# Designing an antibody against a DUF4939 domain-containing protein

The target is a DUF4939 domain-containing protein from Cyprinoidei fish, possibly just one domain of it.

Target sequence: MARPASFSGEAALCSGFLLQCSLYLEMQPHLFVTDRAKVSFIISLLSGRALQWAEALWTAQSPQIHSLEGFVKHFREVFGQSTTE

The binder, an antibody Fv, starts as: VH: QVQLVQSGAEVKKPGASVKVSCKASGYVSEYDFFSWVRQAPGQGIEWMGWIFLKGGITNYAQKVQGRVTMTTDRSTSTAYMDLRSLRSDDTAVYYCARDGDDDDSSSDKDYYMGVWGQGTTVTVSS VL: DVVMTQSPLSLPVTLGQPASISCRSSQSLQDSSGNNFLNWFQQRPGQSPRRLIYKASNRASGVPDRFSGSGSGTDFTLKISRVEAEDVGFYYCMQALRVPDTFGGGTKVEIK

Predicted structure:
Amino acid sequence: MARPASFSGEAALCSGFLLQCSLYLEMQPHLFVTDRAKVSFIISLLSGRALQWAEALWTAQSPQIHSLEGFVKHFREVFGQSTTE
Amino acid sequence: QVQLVQSGAEVKKPGASVKVSCKASGYVSEYDFFSWVRQAPGQGIEWMGWIFLKGGITNYAQKVQGRVTMTTDRSTSTAYMDLRSLRSDDTAVYYCARDGDDDDSSSDKDYYMGVWGQGTTVTVSS
Amino acid sequence: DVVMTQSPLSLPVTLGQPASISCRSSQSLQDSSGNNFLNWFQQRPGQSPRRLIYKASNRASGVPDRFSGSGSGTDFTLKISRVEAEDVGFYYCMQALRVPDTFGGGTKVEIK
Repeated sequence: MARPASFSGEAALCSGFLLQCSLYLEMQPHLFVTDRAKVSFIISLLSGRALQWAEALWTAQSPQIHSLEGFVKHFREVFGQSTTE
Repeated sequence: QVQLVQSGAEVKKPGASVKVSCKASGYVSEYDFFSWVRQAPGQGIEWMGWIFLKGGITNYAQKVQGRVTMTTDRSTSTAYMDLRSLRSDDTAVYYCARDGDDDDSSSDKDYYMGVWGQGTTVTVSS
Repeated sequence: DVVMTQSPLSLPVTLGQPASISCRSSQSLQDSSGNNFLNWFQQRPGQSPRRLIYKASNRASGVPDRFSGSGSGTDFTLKISRVEAEDVGFYYCMQALRVPDTFGGGTKVEIK
């Protein structure tokens, strides 16, 4: 599977980016054993403001970077499209 | 339309501090990024940092690291920039800017500094 | 820090004629997907900056089509196809790929 394309903060691309990351991680479970490794992989694909945001969280040792689930949830809140229910 | 309204001009002596406010009117997501820049008289634009509105996560330029604190008040949709230990070369117009464009539904973070405040003149003189 | 170098520093132009402004970066502004993180801003006399171009070539909402951006990697150009009186002011490029965001030194456009 090809490495996912980078993400810089375009909201329409957020869900597709996260899906591609999820699939890439699932196909290589021996490379991505821990949540830290999985979050690090996603961060390695970020550019622009998305990368600057992730770097600030990492430097601050924010709780959201400690689990994949927490990171992805927070990521969607920041960069995802709003939905009305 | 989102508008950013900044606090009024300030005159300070060296060694003092200044706190500039930037209030957003119109809808602003709590997940918006606000940047601070400054422009010295007759000179270009210098980035000072940005702050994430929710939670106050910051990223500061190294040149002002240690002298600047950026904060937010989410209840009033206001960002603040506090610059301490002022020097004469801090004399500038200070701007806040928000990512995205000027519509109320902006969600794209790669539309850098699409909305700007009117600027706040800070003069530091002996 | 990524150094942004603009040229010329001053650009006198005749109304109705084209104008071209160059911006060069000390590092590539292109990400692995080929996007270029170079922005152009206009600052009219006495006003706040206004975004013209984002990601090298995309016009911001409300920007006239006489403004266009081009370039990739380290070399970028802002063009005004037919300069109008309202185009007088300063123009700045800015990179936003790497912290800190950095601006070019500016180009003053004036009518001769």

The site combines an early stretch of the target (A5 to A12), a central helix and its preceding loop (S47 to L57), and a later helix end (E77 to Q81). Target residues carry no prefix, while H: and L: mark the binder's heavy and light chains, each numbered sequentially.

All structures and binding outcomes here are computed, not measured. Each step mutates the template, meaning the best design so far.

## Step 1

Problem: H:D99, in CDR-H3, forms a salt bridge with R49. What does H:D99I do to predicted binding?

Solution: It weakens it greatly, leaving no reliable pose. Isoleucine cannot pair with arginine, so R49 probably loses an important charge partner.

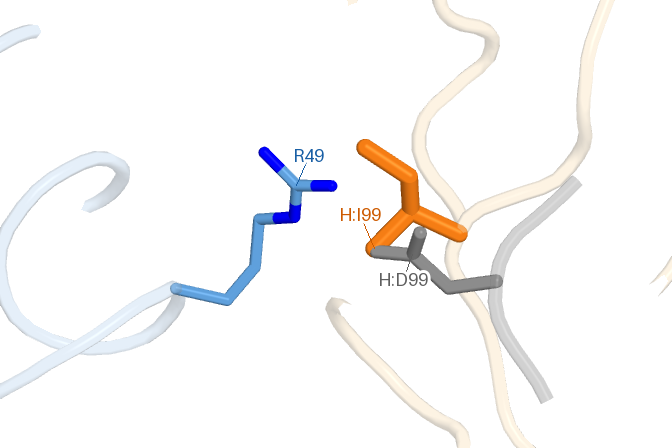
H:D99I near R49, overlaid on the template's pose, with the old side chain gray, the new orange and target residues blue. In every panel, a dashed line is a polar contact in that particular model; the text goes by what most predictions agree on, which may be fewer bonds.

## Step 2

Problem: H:D110 hydrogen-bonds to S8 and lies against G9 and the like-charged E10. L:S32 grazes S6, and L:V99 contacts Q52. Is it correct that the H:D110N, L:S32N, L:V99I variant outperforms the template?

Solution: Incorrect; it is predicted to underperform. The S8 bond disappears, as does H:K109's contact with R49. These losses may outweigh any relief of charge repulsion.

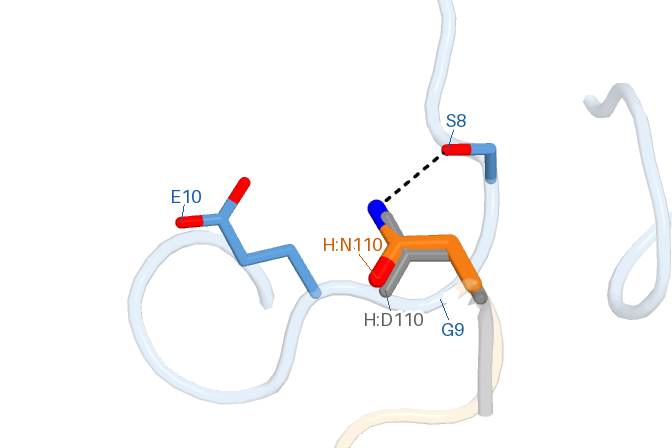
H:D110N with S8, G9 and E10.

## Step 3

Problem: H:Y112 rests on R49 and bonds to its backbone. H:S107 brushes G9, A11 and G80, and L:L97 brushes S47, G48 and Q52. Tighter or looser after H:S107K, H:Y112N and L:L97P?

Solution: Much looser, by prediction, with no dependable pose. Losing the tyrosine ring or constraining CDR-L3 with proline could each be responsible.

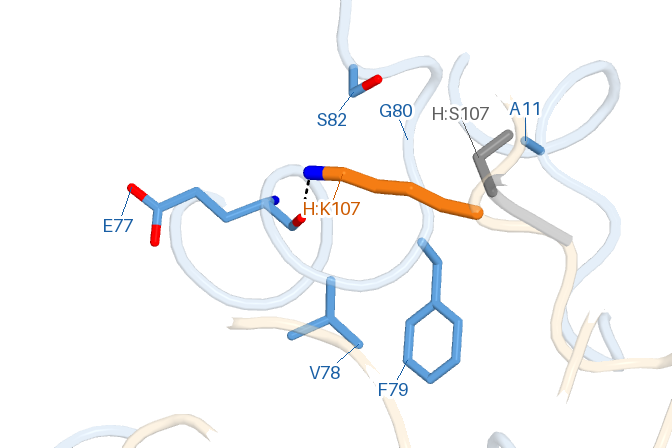
H:S107K with A11, E77 to G80 and S82.

## Step 4

Problem: L:F37, in CDR-L1, lies against S8, S47 and G48. Weaker or stronger: the binder with L:F37H?

Solution: Stronger in the model, so L:F37H enters the template. Histidine only grazes S8, but H:S35 now hydrogen-bonds to R49, H:W50 packs against R49, and L:S32 bonds to the S6 backbone. The H:Y112 bond, L:D31's bond to S6 and H:K109's R49 contact vanish. The smaller ring may let the interface settle differently.

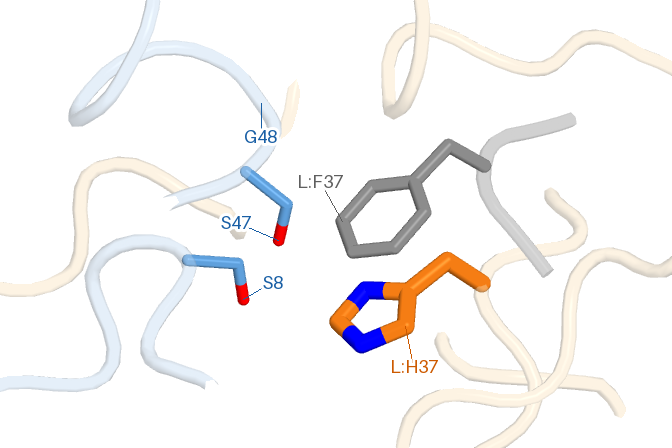
L:F37H with S8, S47 and G48.

## Step 5

Problem: H:F52 touches W53 and V78, H:Y112 rests on R49, and L:D101 forms a salt bridge with R49. What do H:F52L, H:Y112G and L:D101Y do to predicted binding?

Solution: They weaken it sharply, and no trustworthy pose emerges. Stripping both a ring and a countercharge from R49 is a plausible cause.

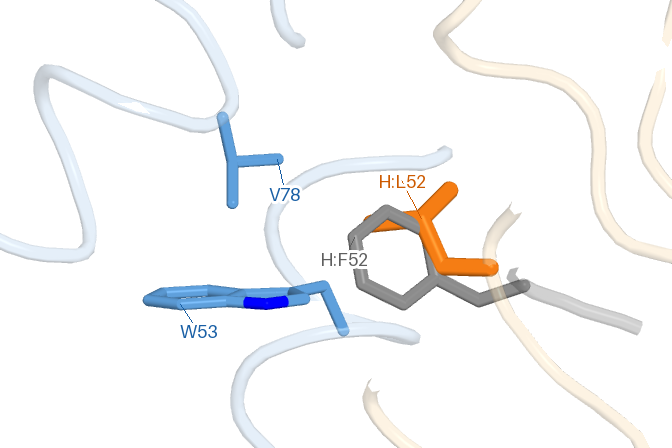
H:F52L with W53 and V78.

## Step 6

Problem: L:D31 now only skims S6. Is it correct that L:D31S outperforms the template?

Solution: Incorrect; it is predicted to underperform badly, without a reliable pose. So faint a contact does not explain this, though the aspartate might support CDR-L1's shape.

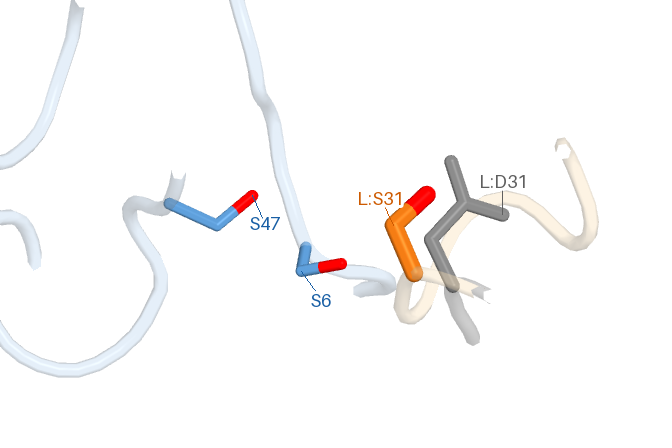
L:D31S near S6 and S47, overlaid on the template's pose.

## Step 7

Problem: H:F33 contacts R49, W53 and F79. H:W50 lies against R49 and hydrogen-bonds to Q52. L:L97 touches S47 and pairs backbones with G48. Tighter or looser after H:F33L, H:W50F and L:L97N?

Solution: Far looser, as modelled. H:L33 keeps only R49, H:F50 merely touches Q52, and L:N97 bonds to G48 but leaves S47. Despite contacts shifting elsewhere, the smaller side chains probably cover the central helix poorly.

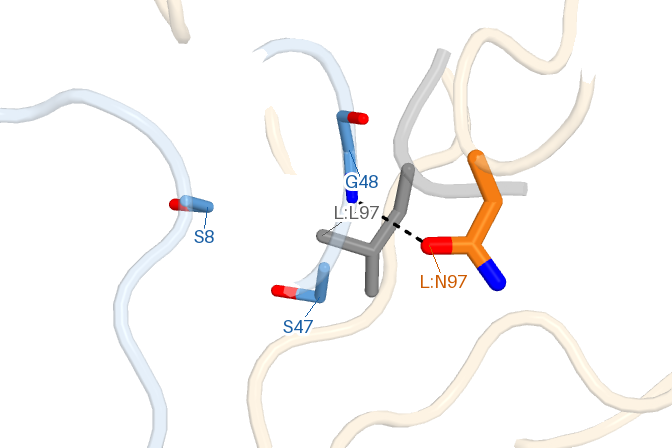
L:L97N with S8, S47 and G48.

## Step 8

Problem: H:S105 grazes S82, H:D108 hydrogen-bonds to the A11 backbone, and L:V99 contacts Q52. Weaker or stronger: the binder with H:S105N, H:D108F and L:V99A?

Solution: Weaker, by prediction. H:N105 makes no lasting contact, L:A99 still touches Q52, and H:F108 lies against E10. The lost A11 bond is a likely, though unisolated, cause.

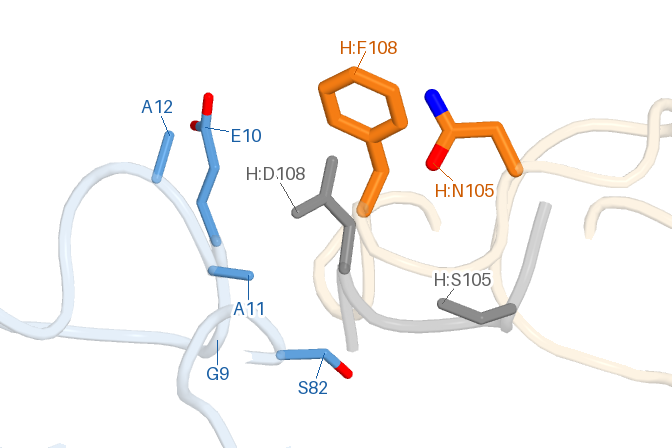
H:D108F and H:S105N with G9 to A12 and S82.

## Step 9

Problem: H:K109 pairs backbones with G9 and rests on F79. What does H:K109Y do to predicted binding?

Solution: It weakens it greatly. Tyrosine keeps both contacts, adds R49 and bonds to the V78 backbone, so the contacts do not explain the drop. Lysine's charge may matter in this aspartate-rich loop.

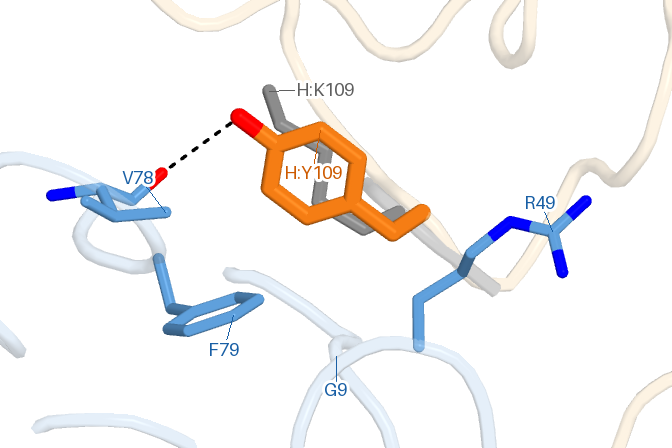
H:K109Y with G9, R49, V78 and F79.

## Step 10

Problem: H:I57 brushes W53, A56 and L57. L:L97 meets S47 and G48, and L:V99 contacts Q52. Is it correct that the H:I57L, L:L97F, L:V99N variant outperforms the template?

Solution: Correct; it is predicted to do better, and all three mutations are kept. H:L57 packs against A56 and L57, L:F97 preserves the old contacts, L:N99 adds a hydrogen bond to E55, and L:D101 bonds to Q52. A closer fit along the helix may be the shared benefit.

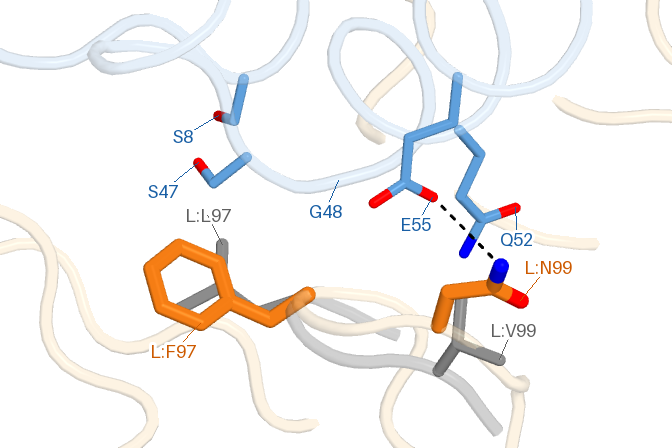
L:L97F and L:V99N with S8, S47, G48, Q52 and E55.

## Step 11

Problem: H:F52, in CDR-H2, rests on V78. Tighter or looser after H:F52L alone?

Solution: Tighter in the model, and it joins the template. Leucine still meets V78, perhaps with a better shape. This suggests that step 5's loss came from the accompanying mutations.

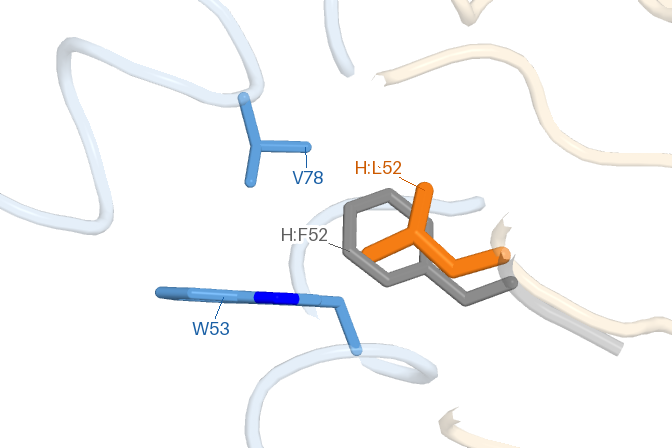
H:F52L with W53 and V78.

## Step 12

Problem: H:Y31 contacts E77 and V78, and H:F33 contacts R49, W53, V78 and F79. H:S107 skims G9, A11, G80 and Q81. Weaker or stronger: the binder with H:Y31H, H:F33W and H:S107D?

Solution: Weaker, as computed. H:H31 bonds to the E77 backbone and H:D107 to S82, but H:W33 and H:L52 lose V78, and H:W50 loses R49. Tryptophan's bulk may disturb this cluster.

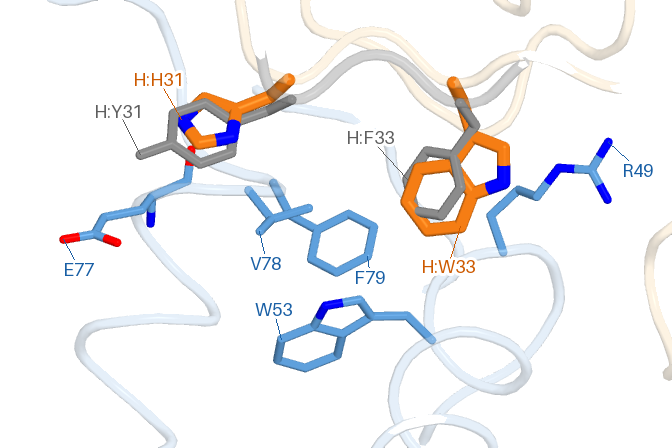
H:F33W and H:Y31H with R49, W53 and E77 to F79.

## Step 13

Problem: H:F33, in CDR-H1, spans R49, W53, V78 and F79. What does H:F33V do to predicted binding?

Solution: It weakens it severely, with no credible pose. Valine is probably too short to bridge the two helices.

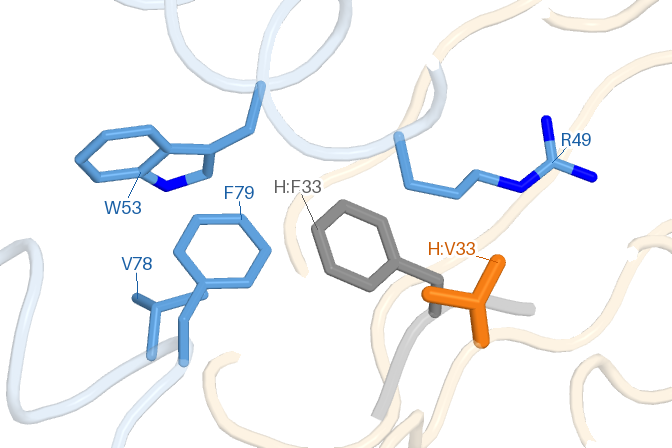
H:F33V with R49, W53, V78 and F79.

## Step 14

Problem: H:F33 holds those same contacts, H:D108 touches E10 and bonds to A11, and H:Y112 rests on R49. Is it correct that the H:F33L, H:D108Y, H:Y112Q variant outperforms the template?

Solution: Incorrect; it is predicted to fall far behind and finds no reliable pose. Removing rings around R49 and the A11 bonding partner could all contribute.

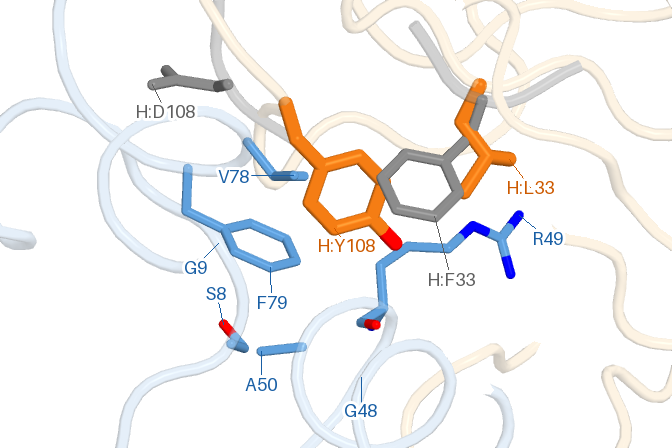
H:D108Y and H:F33L near S8, G9, G48 to A50, V78 and F79, overlaid on the template's pose.

## Step 15

Problem: L:S32 hydrogen-bonds to the backbone and side chain of S6. Tighter or looser after L:S32R?

Solution: Neither, really; predicted binding is similar and the template stays. Arginine trades S6 for the like-charged R3, suggesting that this edge is forgiving.

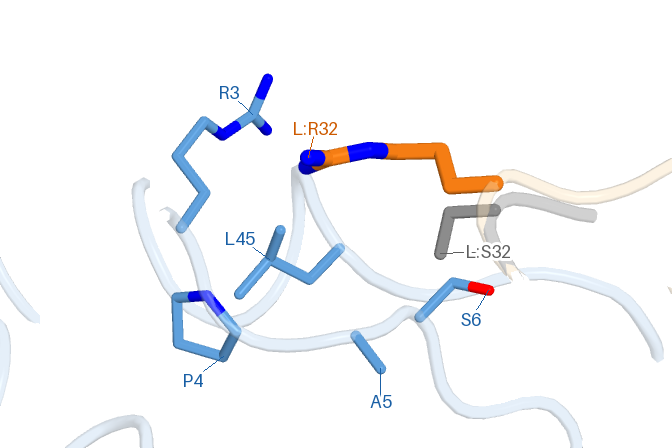
L:S32R with R3 to S6 and L45.

## Step 16

Problem: H:L57 packs against the target's W53, A56 and L57. Weaker or stronger: the binder with H:L57Y?

Solution: Weaker in the model. Tyrosine bonds to S62 but leaves W53, while H:L52 loses V78 and L:A96 loses its bond to Q52. The longer side chain may displace its neighbours.

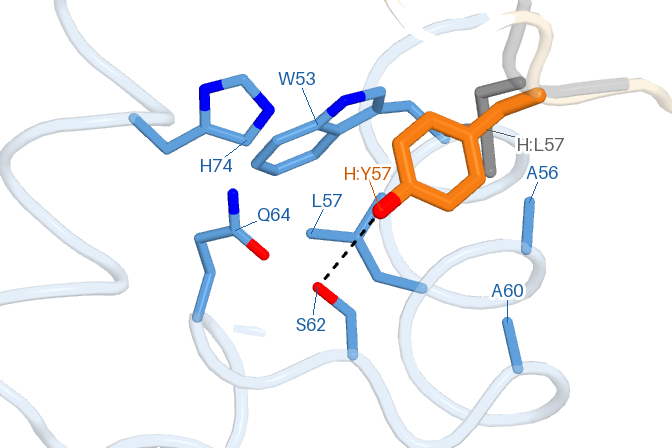
H:L57Y with W53, A56, L57, A60, S62, Q64 and H74.

## Step 17

Problem: H:Y31 lies against E77 and V78. What does H:Y31E do to predicted binding?

Solution: Nothing notable; it holds steady, and the template is unchanged. Glutamate keeps both contacts, so a ring seems unnecessary here.

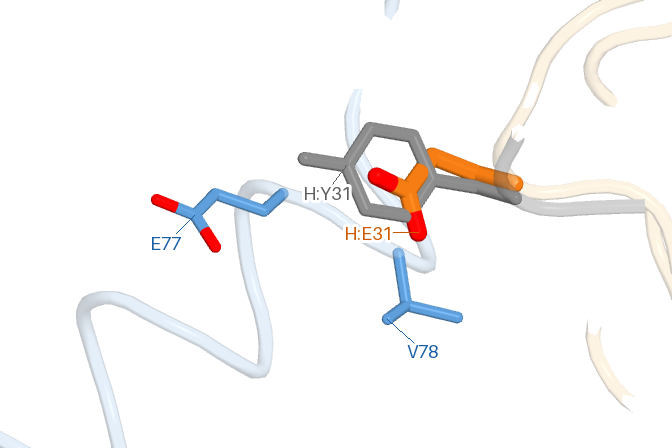
H:Y31E with E77 and V78.

## Step 18

Problem: H:K109 pairs backbones with G9 and touches G9 and F79. Is it correct that H:K109Y outperforms the current template?

Solution: Incorrect; it is predicted to underperform, though less severely than in step 9. Tyrosine again adds R49 and a V78 backbone bond, which hints again at a role for the lost charge.

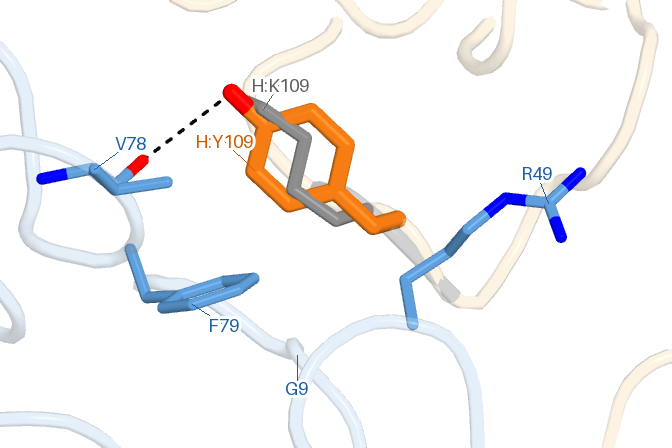
H:K109Y with G9, R49, V78 and F79.

## The best design

The best design comes from step 11 and carries H:F52L, H:I57L, L:F37H, L:L97F and L:V99N. It is predicted to bind far better than the start, with a confidently modelled interface.

Its sequence: VH: QVQLVQSGAEVKKPGASVKVSCKASGYVSEYDFFSWVRQAPGQGIEWMGWILLKGGLTNYAQKVQGRVTMTTDRSTSTAYMDLRSLRSDDTAVYYCARDGDDDDSSSDKDYYMGVWGQGTTVTVSS VL: DVVMTQSPLSLPVTLGQPASISCRSSQSLQDSSGNNHLNWFQQRPGQSPRRLIYKASNRASGVPDRFSGSGSGTDFTLKISRVEAEDVGFYYCMQAFRNPDTFGGGTKVEIK

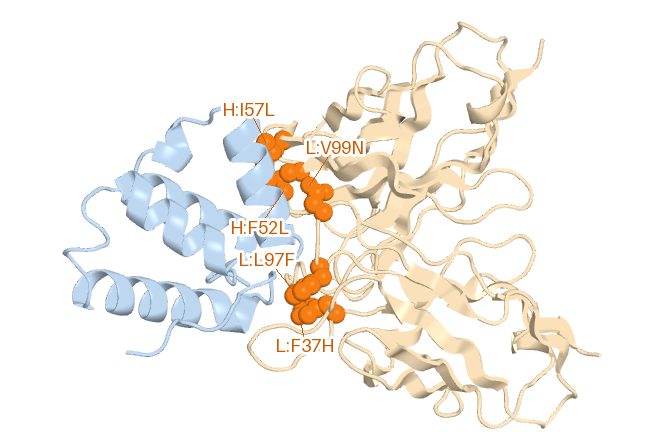
The final complex, target pale blue and binder pale orange, with side chains that differ from the start as orange spheres.

## What this target wants

The predictions favor enclosing R49 with acids (H:D99, L:D101) and rings (H:F33, H:W50, H:Y112). The clearest single-mutation evidence supports aspartate at H:99 and phenylalanine at H:33, which also reaches W53, V78 and F79.

Around the hydrophobic W53, A56, L57 and V78, they favor leucine at H:52 and H:57 over aromatic rings. Q52 and E55 appear to suit hydrogen-bonding partners such as H:W50 and L:N99. Beside S8 to A11, the models favor keeping H:D108, H:K109 and H:D110, with histidine at L:37.

H:31 and L:32 each tolerate the charged substitution tried alone. The predictions argue against shrinking H:F33, removing R49's partners, swapping L:D31 for serine, or placing tyrosine at H:57 or H:109, even when it brings new contacts.